Q: The target is a polymerase nucleotidyl transferase domain-containing protein from Chloroflexota.

Target sequence: MGLIPALREIITRPTRPNRRFPMHSVFTTFASSRFVDKEAVVRTLRAVAQHLKEQHAEIRAIHLFGSFATGTATPRSDADVAVEITCGTDAARRERVVEAARSAFLEAPVPVEVFVLDSERMQEGWGIAGAVAREGVRLA

Starting binder sequence: SMKALFELVERLTIEAMKAGDAEKAARLFEFQKKELKPYIVKNPEARRRFRRLRRPYNEYMRRAAQ

Modelled complex:
Amino acid sequence: MGLIPALREIITRPTRPNRRFPMHSVFTTFASSRFVDKEAVVRTLRAVAQHLKEQHAEIRAIHLFGSFATGTATPRSDADVAVEITCGTDAARRERVVEAARSAFLEAPVPVEVFVLDSERMQEGWGIAGAVAREGVRLA
Amino acid sequence: SMKALFELVERLTIEAMKAGDAEKAARLFEFQKKELKPYIVKNPEARRRFRRLRRPYNEYMRRAAQ
Repeated sequence: MGLIPALREIITRPTRPNRRFPMHSVFTTFASSRFVDKEAVVRTLRAVAQHLKEQHAEIRAIHLFGSFATGTATPRSDADVAVEITCGTDAARRERVVEAARSAFLEAPVPVEVFVLDSERMQEGWGIAGAVAREGVRLA
Repeated sequence: SMKALFELVERLTIEAMKAGDAEKAARLFEFQKKELKPYIVKNPEARRRFRRLRRPYNEYMRRAAQ
């Protein structure tokens, strides 16, 4: 089924709205939310990362850093993921890894920021590489 | 255009949540995530907009399931 017919089916199908939880109320509540299941998020991120690494020989490691790595994540936090690739990976292969990682991590339960750095850049000790060195958790 | 379709599905998802229609909102969100994935992956603005939608969507669905 093409995209427009599939979309039309979704918007025309009868449903029974639950008016108890309107979006405006949920948006206001989000500002004050105190809970996210950080362990479940990390577990899902690890599974995605392991699968991604198995599919791409260029990937040397996948690291979690930032608030989910330090245990300080809030419900509004993005997960920060650094994909370390082999030095000398050409631009086309690097771009394929970027796109594959972004696609894979769309399945994560939270938004994921994906950064791709080669092993030489990972040794620089500042920026993303520095954050990974200080607080990173190996996902794959 | 894929941009117009992306923006339409985004708006419909928000409208379904505003109406309290969790089932329709879920179908629309999943449609955007799955069927418009190539567009999201390749377009920084689409990624940013989808990220901003996902946060309130996740909270809405969590509360609607309770």

A: Every structure and outcome here is computed, and none is measured.

Q: What comes of giving the binder arginine in place of both Lys18 and Lys24, and methionine in place of Arg47?

A: The variant is inferior to the start by the score. It has no reliable placement, so the lysines' contacts with the target's Met23 and Ile11 cannot be followed, nor any one mutation blamed.

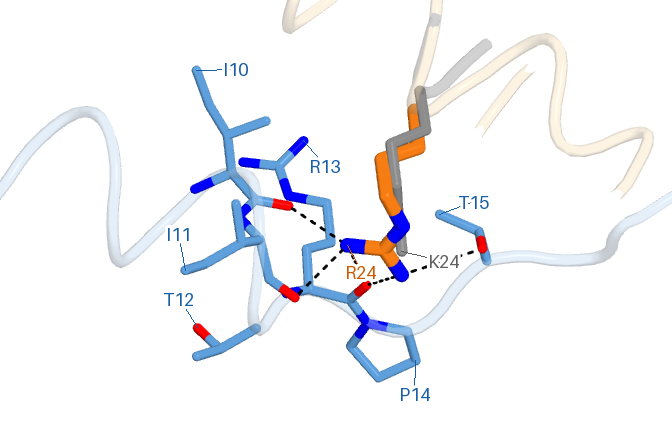
Arginine in place of binder Lys24 near target Ile11 and Arg13, with the old side chain gray, the new orange and the target blue. Only one of the repeated predictions is pictured each time, with dashes for its possible hydrogen bonds; the text goes by what most predictions agree on, which may be fewer bonds.

Q: And tyrosine in place of Arg47, in helix 3?

A: This is far superior by the score and becomes the best design so far. Arginine sat against the target's Arg102, positive beside positive. Tyrosine keeps that contact, reaches target Leu106 and hydrogen-bonds to the backbone of target Val112. The gain probably comes from trading repulsion for a ring that offers both a nonpolar face and a hydroxyl.

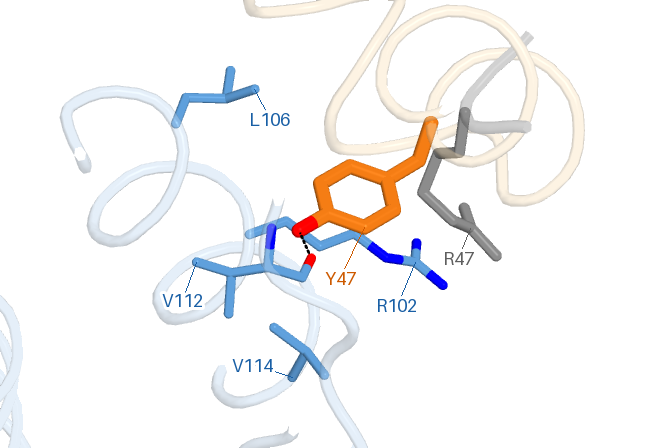
Tyrosine in place of binder Arg47, with target Arg102, Leu106 and Val112.

Q: The next step changes helix 2: tyrosine in place of Glu35, leucine in place of Val41 and serine in place of Lys42.

A: By the score it is far inferior, and the Tyr47 design stays. The complex is too uncertain to read. Val41 nestled against the target's Glu99, Arg102 and Ser103, where leucine may be too large, and serine cannot replace Lys42's salt bridge to Glu99.

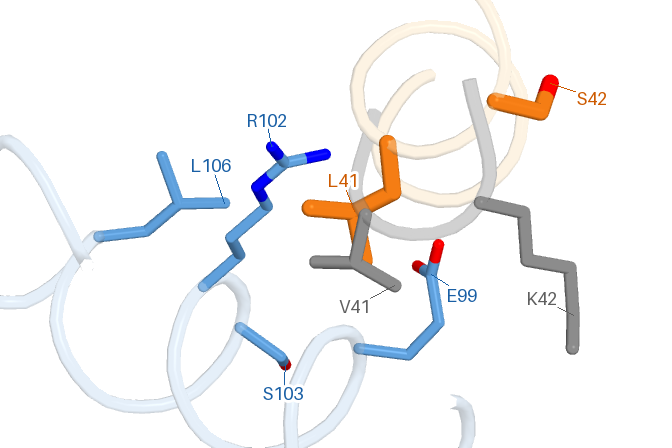
Leucine in place of binder Val41 and serine in place of Lys42, with target Glu99, Arg102 and Ser103.

Q: What about threonine in place of Leu28, lysine in place of Glu30 and methionine in place of Arg63?

A: That set is far inferior by the score and is dropped. Threonine still meets the target's Ile10, and position 30 makes no lasting contact either way. Methionine trades an unfavorable neighbor, target Arg76, for target Val26, Thr29 and Phe30. However, the binder shifts and helix 1 loses contacts with target Leu3 and Leu7, which may outweigh that.

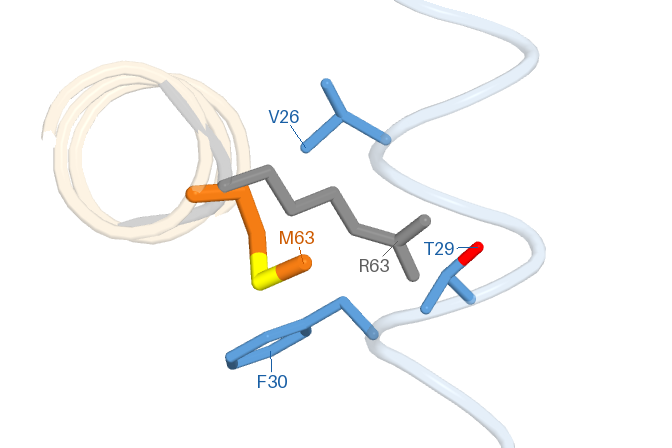
Methionine in place of binder Arg63 near target Val26, Thr29 and Phe30, with the old binder overlaid on the new pose.

Q: Isoleucine in place of Thr13, asparagine in place of Asp21 and arginine in place of Lys37?

A: The result is about level by the score, so nothing is kept. Position 13 makes no lasting contact, and the loop's residue 21 touches the target's Thr15 as before. Arg37 retains the salt bridge to target Glu107 and adds hydrogen bonds to target Ser103, without evident benefit here.

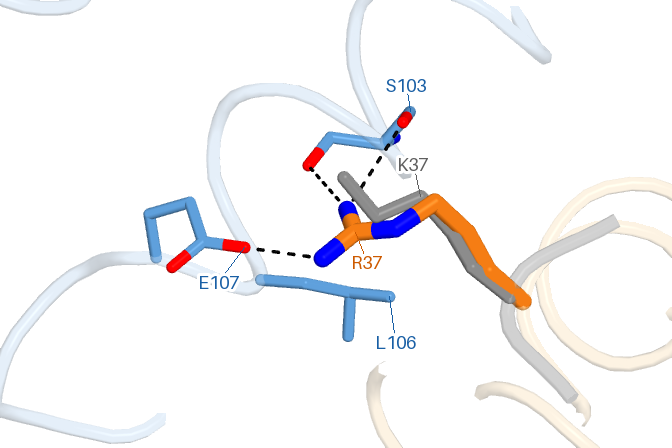
Arginine in place of binder Lys37, with target Ser103, Leu106 and Glu107.

Q: Suppose arginine in place of Lys37 comes with glutamine in place of Arg54 and aspartate in place of Glu59.

A: This combination is superior by the score, and all three mutations carry forward. Arg37 again bonds to the target's Ser103. In helix 3, Gln54 keeps a hydrogen bond to the backbone of target Ala108 but loses the one to Leu106, while the shorter Asp59 gives up a salt bridge and only grazes target Arg76. These mixed changes do not clearly explain the gain.

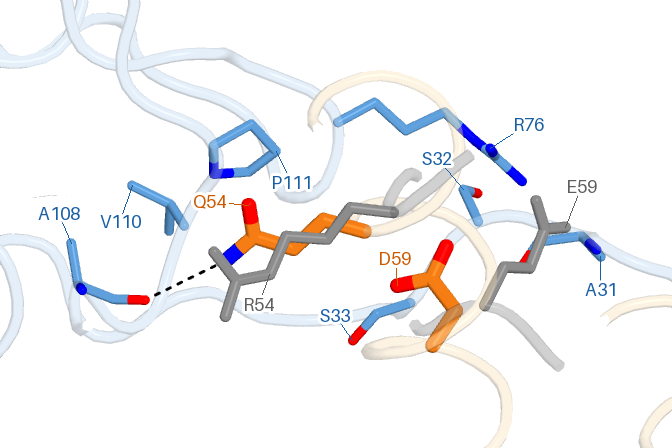
Glutamine in place of binder Arg54 and aspartate in place of Glu59, with target Arg76, Ala108 and Pro111.

Q: How does leucine in place of Arg63 fare alone, near the end of helix 3?

A: It is inferior by the score and is set aside. Arginine only brushed the target's Ser32, whereas leucine rests on target Val26 and Phe30. That looks like a sensible nonpolar match, so the contacts leave the loss unexplained.

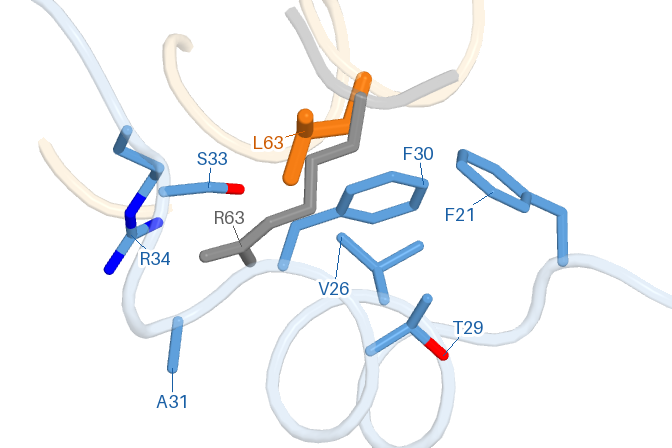
Leucine in place of binder Arg63, with target Phe21, Val26 and Phe30.

Q: What happens with histidine in place of both Leu28 and Phe31, and alanine in place of Glu35?

A: The design is inferior by the score, leaving the best design so far unchanged. These helix 2 residues covered the target's Leu3, Leu7 and Ile10. None of the replacements holds a contact, and the binder moves. Polar histidines probably suit this greasy surface poorly.

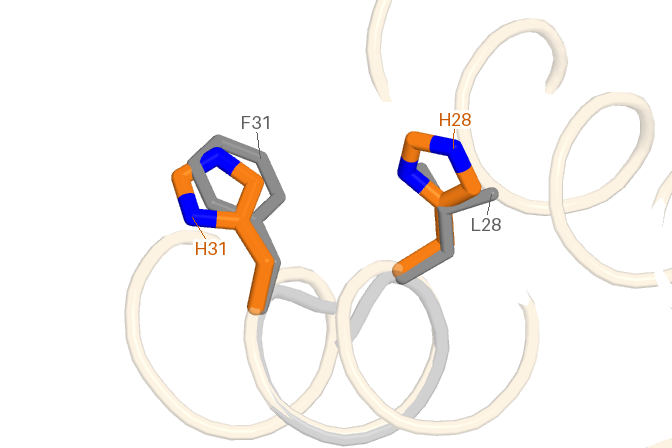
Histidine in place of binder Leu28 and Phe31, with the old binder overlaid on the new pose and no target residue near enough to draw.

Q: Next, leucine in place of Val41, arginine in place of Tyr47 and leucine in place of Gln54?

A: Far inferior by the score, this variant is discarded. No dependable binding arrangement emerges. Arginine could restore the repulsion with the target's Arg102, and leucine's side chain cannot make Gln54's hydrogen bond to target Ala108. Leu41 is again a suspect, though never tested alone.

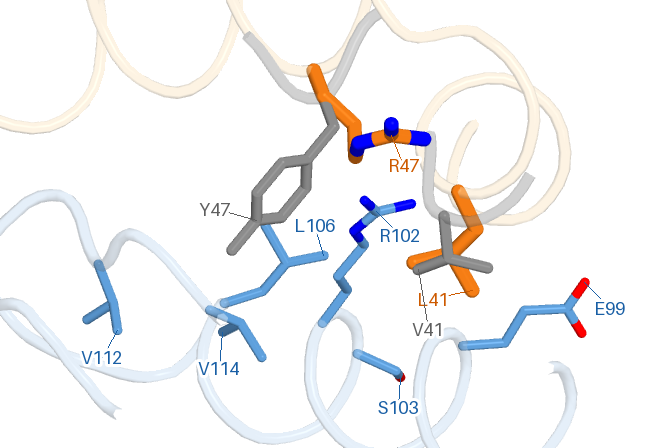
Leucine in place of binder Val41 and arginine in place of Tyr47, with target Arg102, Leu106 and Val112.

Q: And tyrosine in place of Val9, phenylalanine in place of Lys24, asparagine in place of Lys42 and isoleucine in place of Tyr47?

A: These too are far inferior by the score and are left behind. The binder's position is unresolved. Larger rings might crowd the target around Leu7 and Ile11, while the other mutations remove the charge paired with target Glu99 and the hydroxyl suited to target Val112.

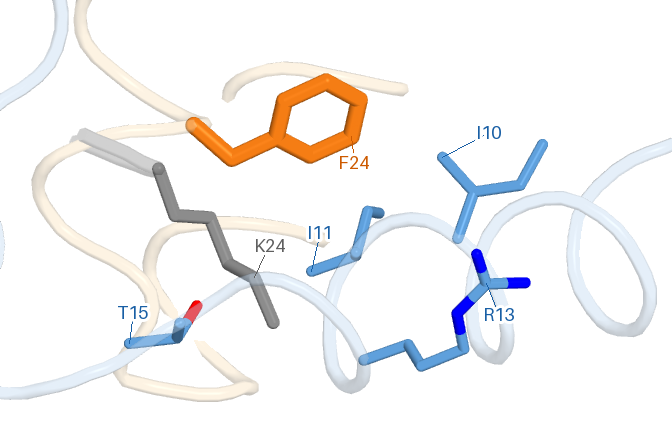
Phenylalanine in place of binder Lys24, with target Ile10, Ile11, Arg13 and Thr15.

Q: What of asparagine in place of Asp21, lysine in place of Gln54, glutamine in place of Pro56 and leucine in place of Arg63?

A: Together they are superior by the score, giving a new best design so far. Asn21 turns a glancing contact with the target's Thr15 into a hydrogen bond. Lys54 bonds to the backbones of target Leu106 and Ala108, whose carbonyls suit its positive tip, and lies along Val110 and Pro111. Position 56 has no lasting contact before or after. Leu63 now meets target Phe21 and Val26. Since it lost ground alone, either context matters or the other mutations compensate.

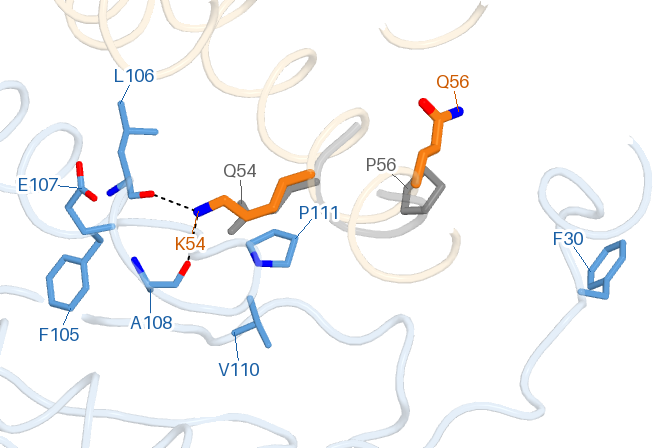
Lysine in place of binder Gln54 and glutamine in place of Pro56, with target Leu106, Ala108, Val110 and Pro111.

Q: Leucine in place of Phe31, phenylalanine in place of Glu35, isoleucine in place of Arg37 and methionine in place of Asn58?

A: By the score the step is far inferior, and it is not adopted. Leu31 keeps the same partners, and Phe35 spreads over the target's first three residues. But Ile37 loses the polar links to target Ser103 and Glu107, Met58 loses a hydrogen bond to target Pro109's backbone, and binder Lys33 leaves Glu107. Added nonpolar contact apparently cannot repay these losses.

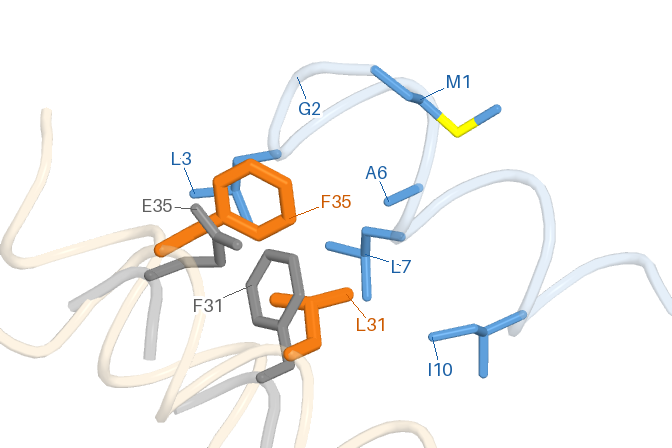
Leucine in place of binder Phe31 and phenylalanine in place of Glu35, with target Met1, Leu3, Leu7 and Ile10.

Q: What does glycine in place of Asn43 do, in the loop between helices 2 and 3?

A: It leaves the design essentially tied by the score and is not retained. Both residues merely skim the target's Arg102, so this side chain seems to contribute little.

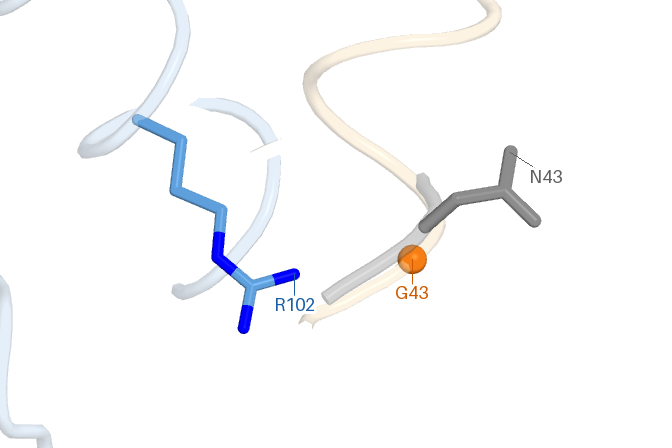
Glycine in place of binder Asn43, beside target Arg102.

Q: How about lysine in place of Glu35, glutamate in place of Arg51 and methionine in place of Leu63?

A: The trio is inferior by the score, so the best design so far stands. Lys35 still touches the target's Leu3, but Met63 leaves target Phe21 and Val26. Glu51 bonds to target Val112's backbone yet forfeits arginine's salt bridges to Asp78 and Glu113. An acid near those target acids plausibly hurts.

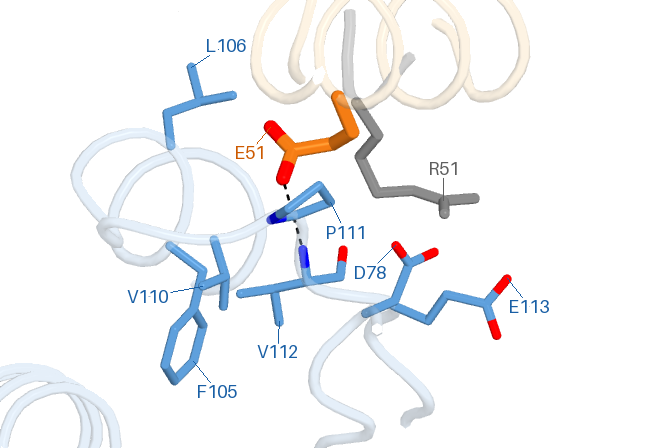
Glutamate in place of binder Arg51, with target Asp78, Val112 and Glu113.

Q: Now phenylalanine in place of Met17, leucine in place of Asn21, threonine in place of Tyr47 and valine in place of Arg62?

A: This proves far inferior by the score and goes no further. Small Thr47 scarcely reaches the target's Arg102 and loses Leu106 and Val112, a likely cost. Leu21 and Val62 find contacts with target Pro17 and Phe27, respectively, but surrender hydrogen bonds to target Thr15 and Pro75. Phe17 loses methionine's faint contacts.

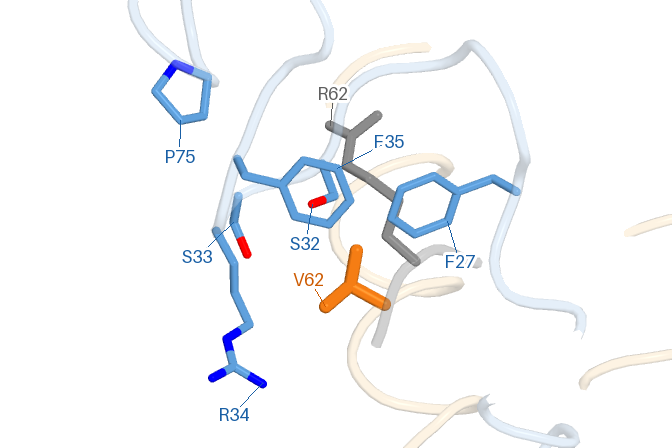
Valine in place of binder Arg62, with target Phe27, Arg34 and Pro75.

Q: And leucine in place of Met17, glutamate in place of Ile40 and phenylalanine in place of Arg51?

A: The outcome is far inferior by the score, and none is kept. Leu17 settles against the target's Phe27, but charged Glu40 largely abandons target Leu106, a natural partner for isoleucine. Phe51 contacts target Leu106, Val110 and Pro111, yet cannot pair with Asp78 or Glu113. Either loss could contribute.

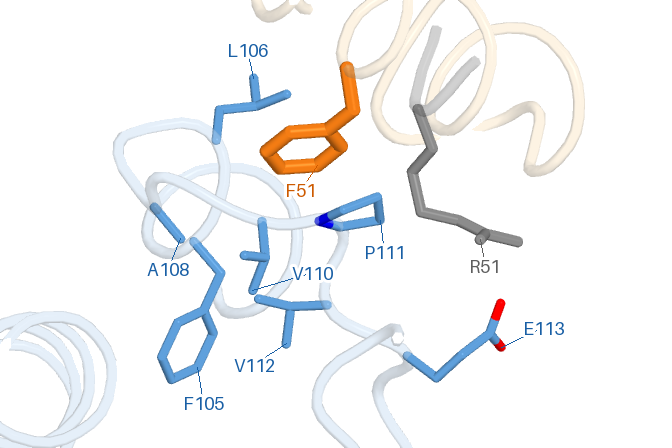
Phenylalanine in place of binder Arg51, with target Leu106, Val110, Pro111 and Glu113.

Q: What about histidine in place of Lys33, valine in place of Glu35, glutamine in place of Asn43 and leucine in place of Tyr47?

A: That variant is far inferior by the score and is also dropped. Its placement cannot be trusted. Mostly neutral histidine is a poor substitute in Lys33's salt bridge to the target's Glu107, and leucine lacks tyrosine's hydroxyl, but the causes cannot be separated.

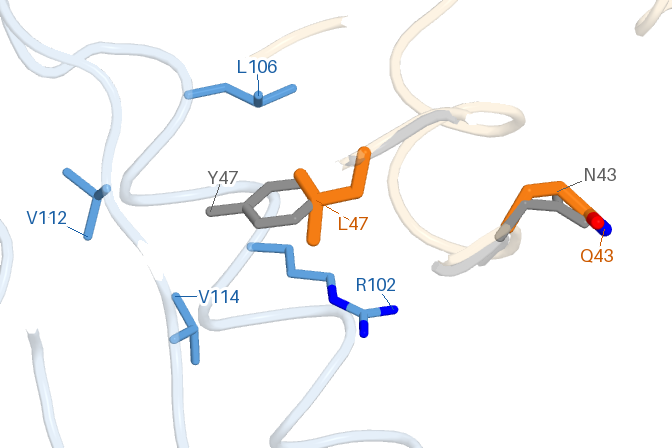
Leucine in place of binder Tyr47 and glutamine in place of Asn43 near target Arg102, Leu106 and Val112, with the variant overlaid on the earlier pose.

Q: Which design is best overall?

A: The one carrying Asn21, Arg37, Tyr47, Lys54, Gln56, Asp59 and Leu63. It is far superior to the start by the score, with a confidently predicted interface.

Its sequence: SMKALFELVERLTIEAMKAGNAEKAARLFEFQKKELRPYIVKNPEAYRRFRRLKRQYNDYMRLAAQ

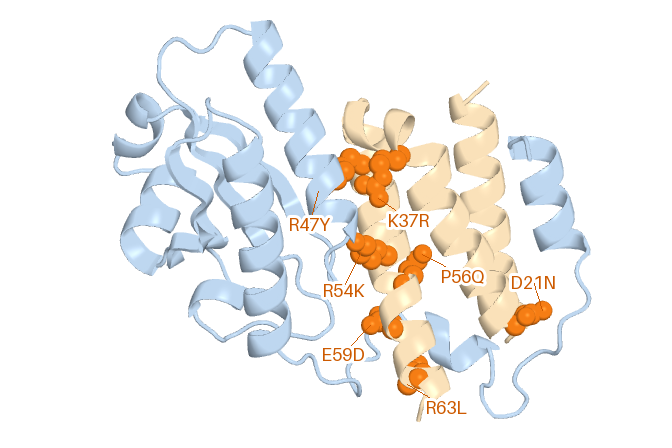
The whole final complex, with the target pale blue, the binder pale orange and side chains differing from the start as orange spheres.

Q: What does this target want from a binder?

A: Most clearly, the predictions favor tyrosine at binder position 47, against target Arg102 and Leu106 and bonded to Val112. It is the only mutation that helps in isolation.

The other preferences rest on combined mutations. They favor positive binder residues facing target acids: 51 at Asp78 and Glu113, 33 and 37 at Glu107, and 42 at Glu99. Binder position 54 suits a hydrogen-bond donor for the target backbone around Ala108. Nonpolar side chains fit at binder 28 and 31, over target Leu3, Leu7 and Ile10, and at 40, against Leu106, with compact valine at 41.

The predictions argue against a positive charge at 47, polar residues on those nonpolar patches, and trading salt bridges or hydrogen bonds for extra nonpolar contact.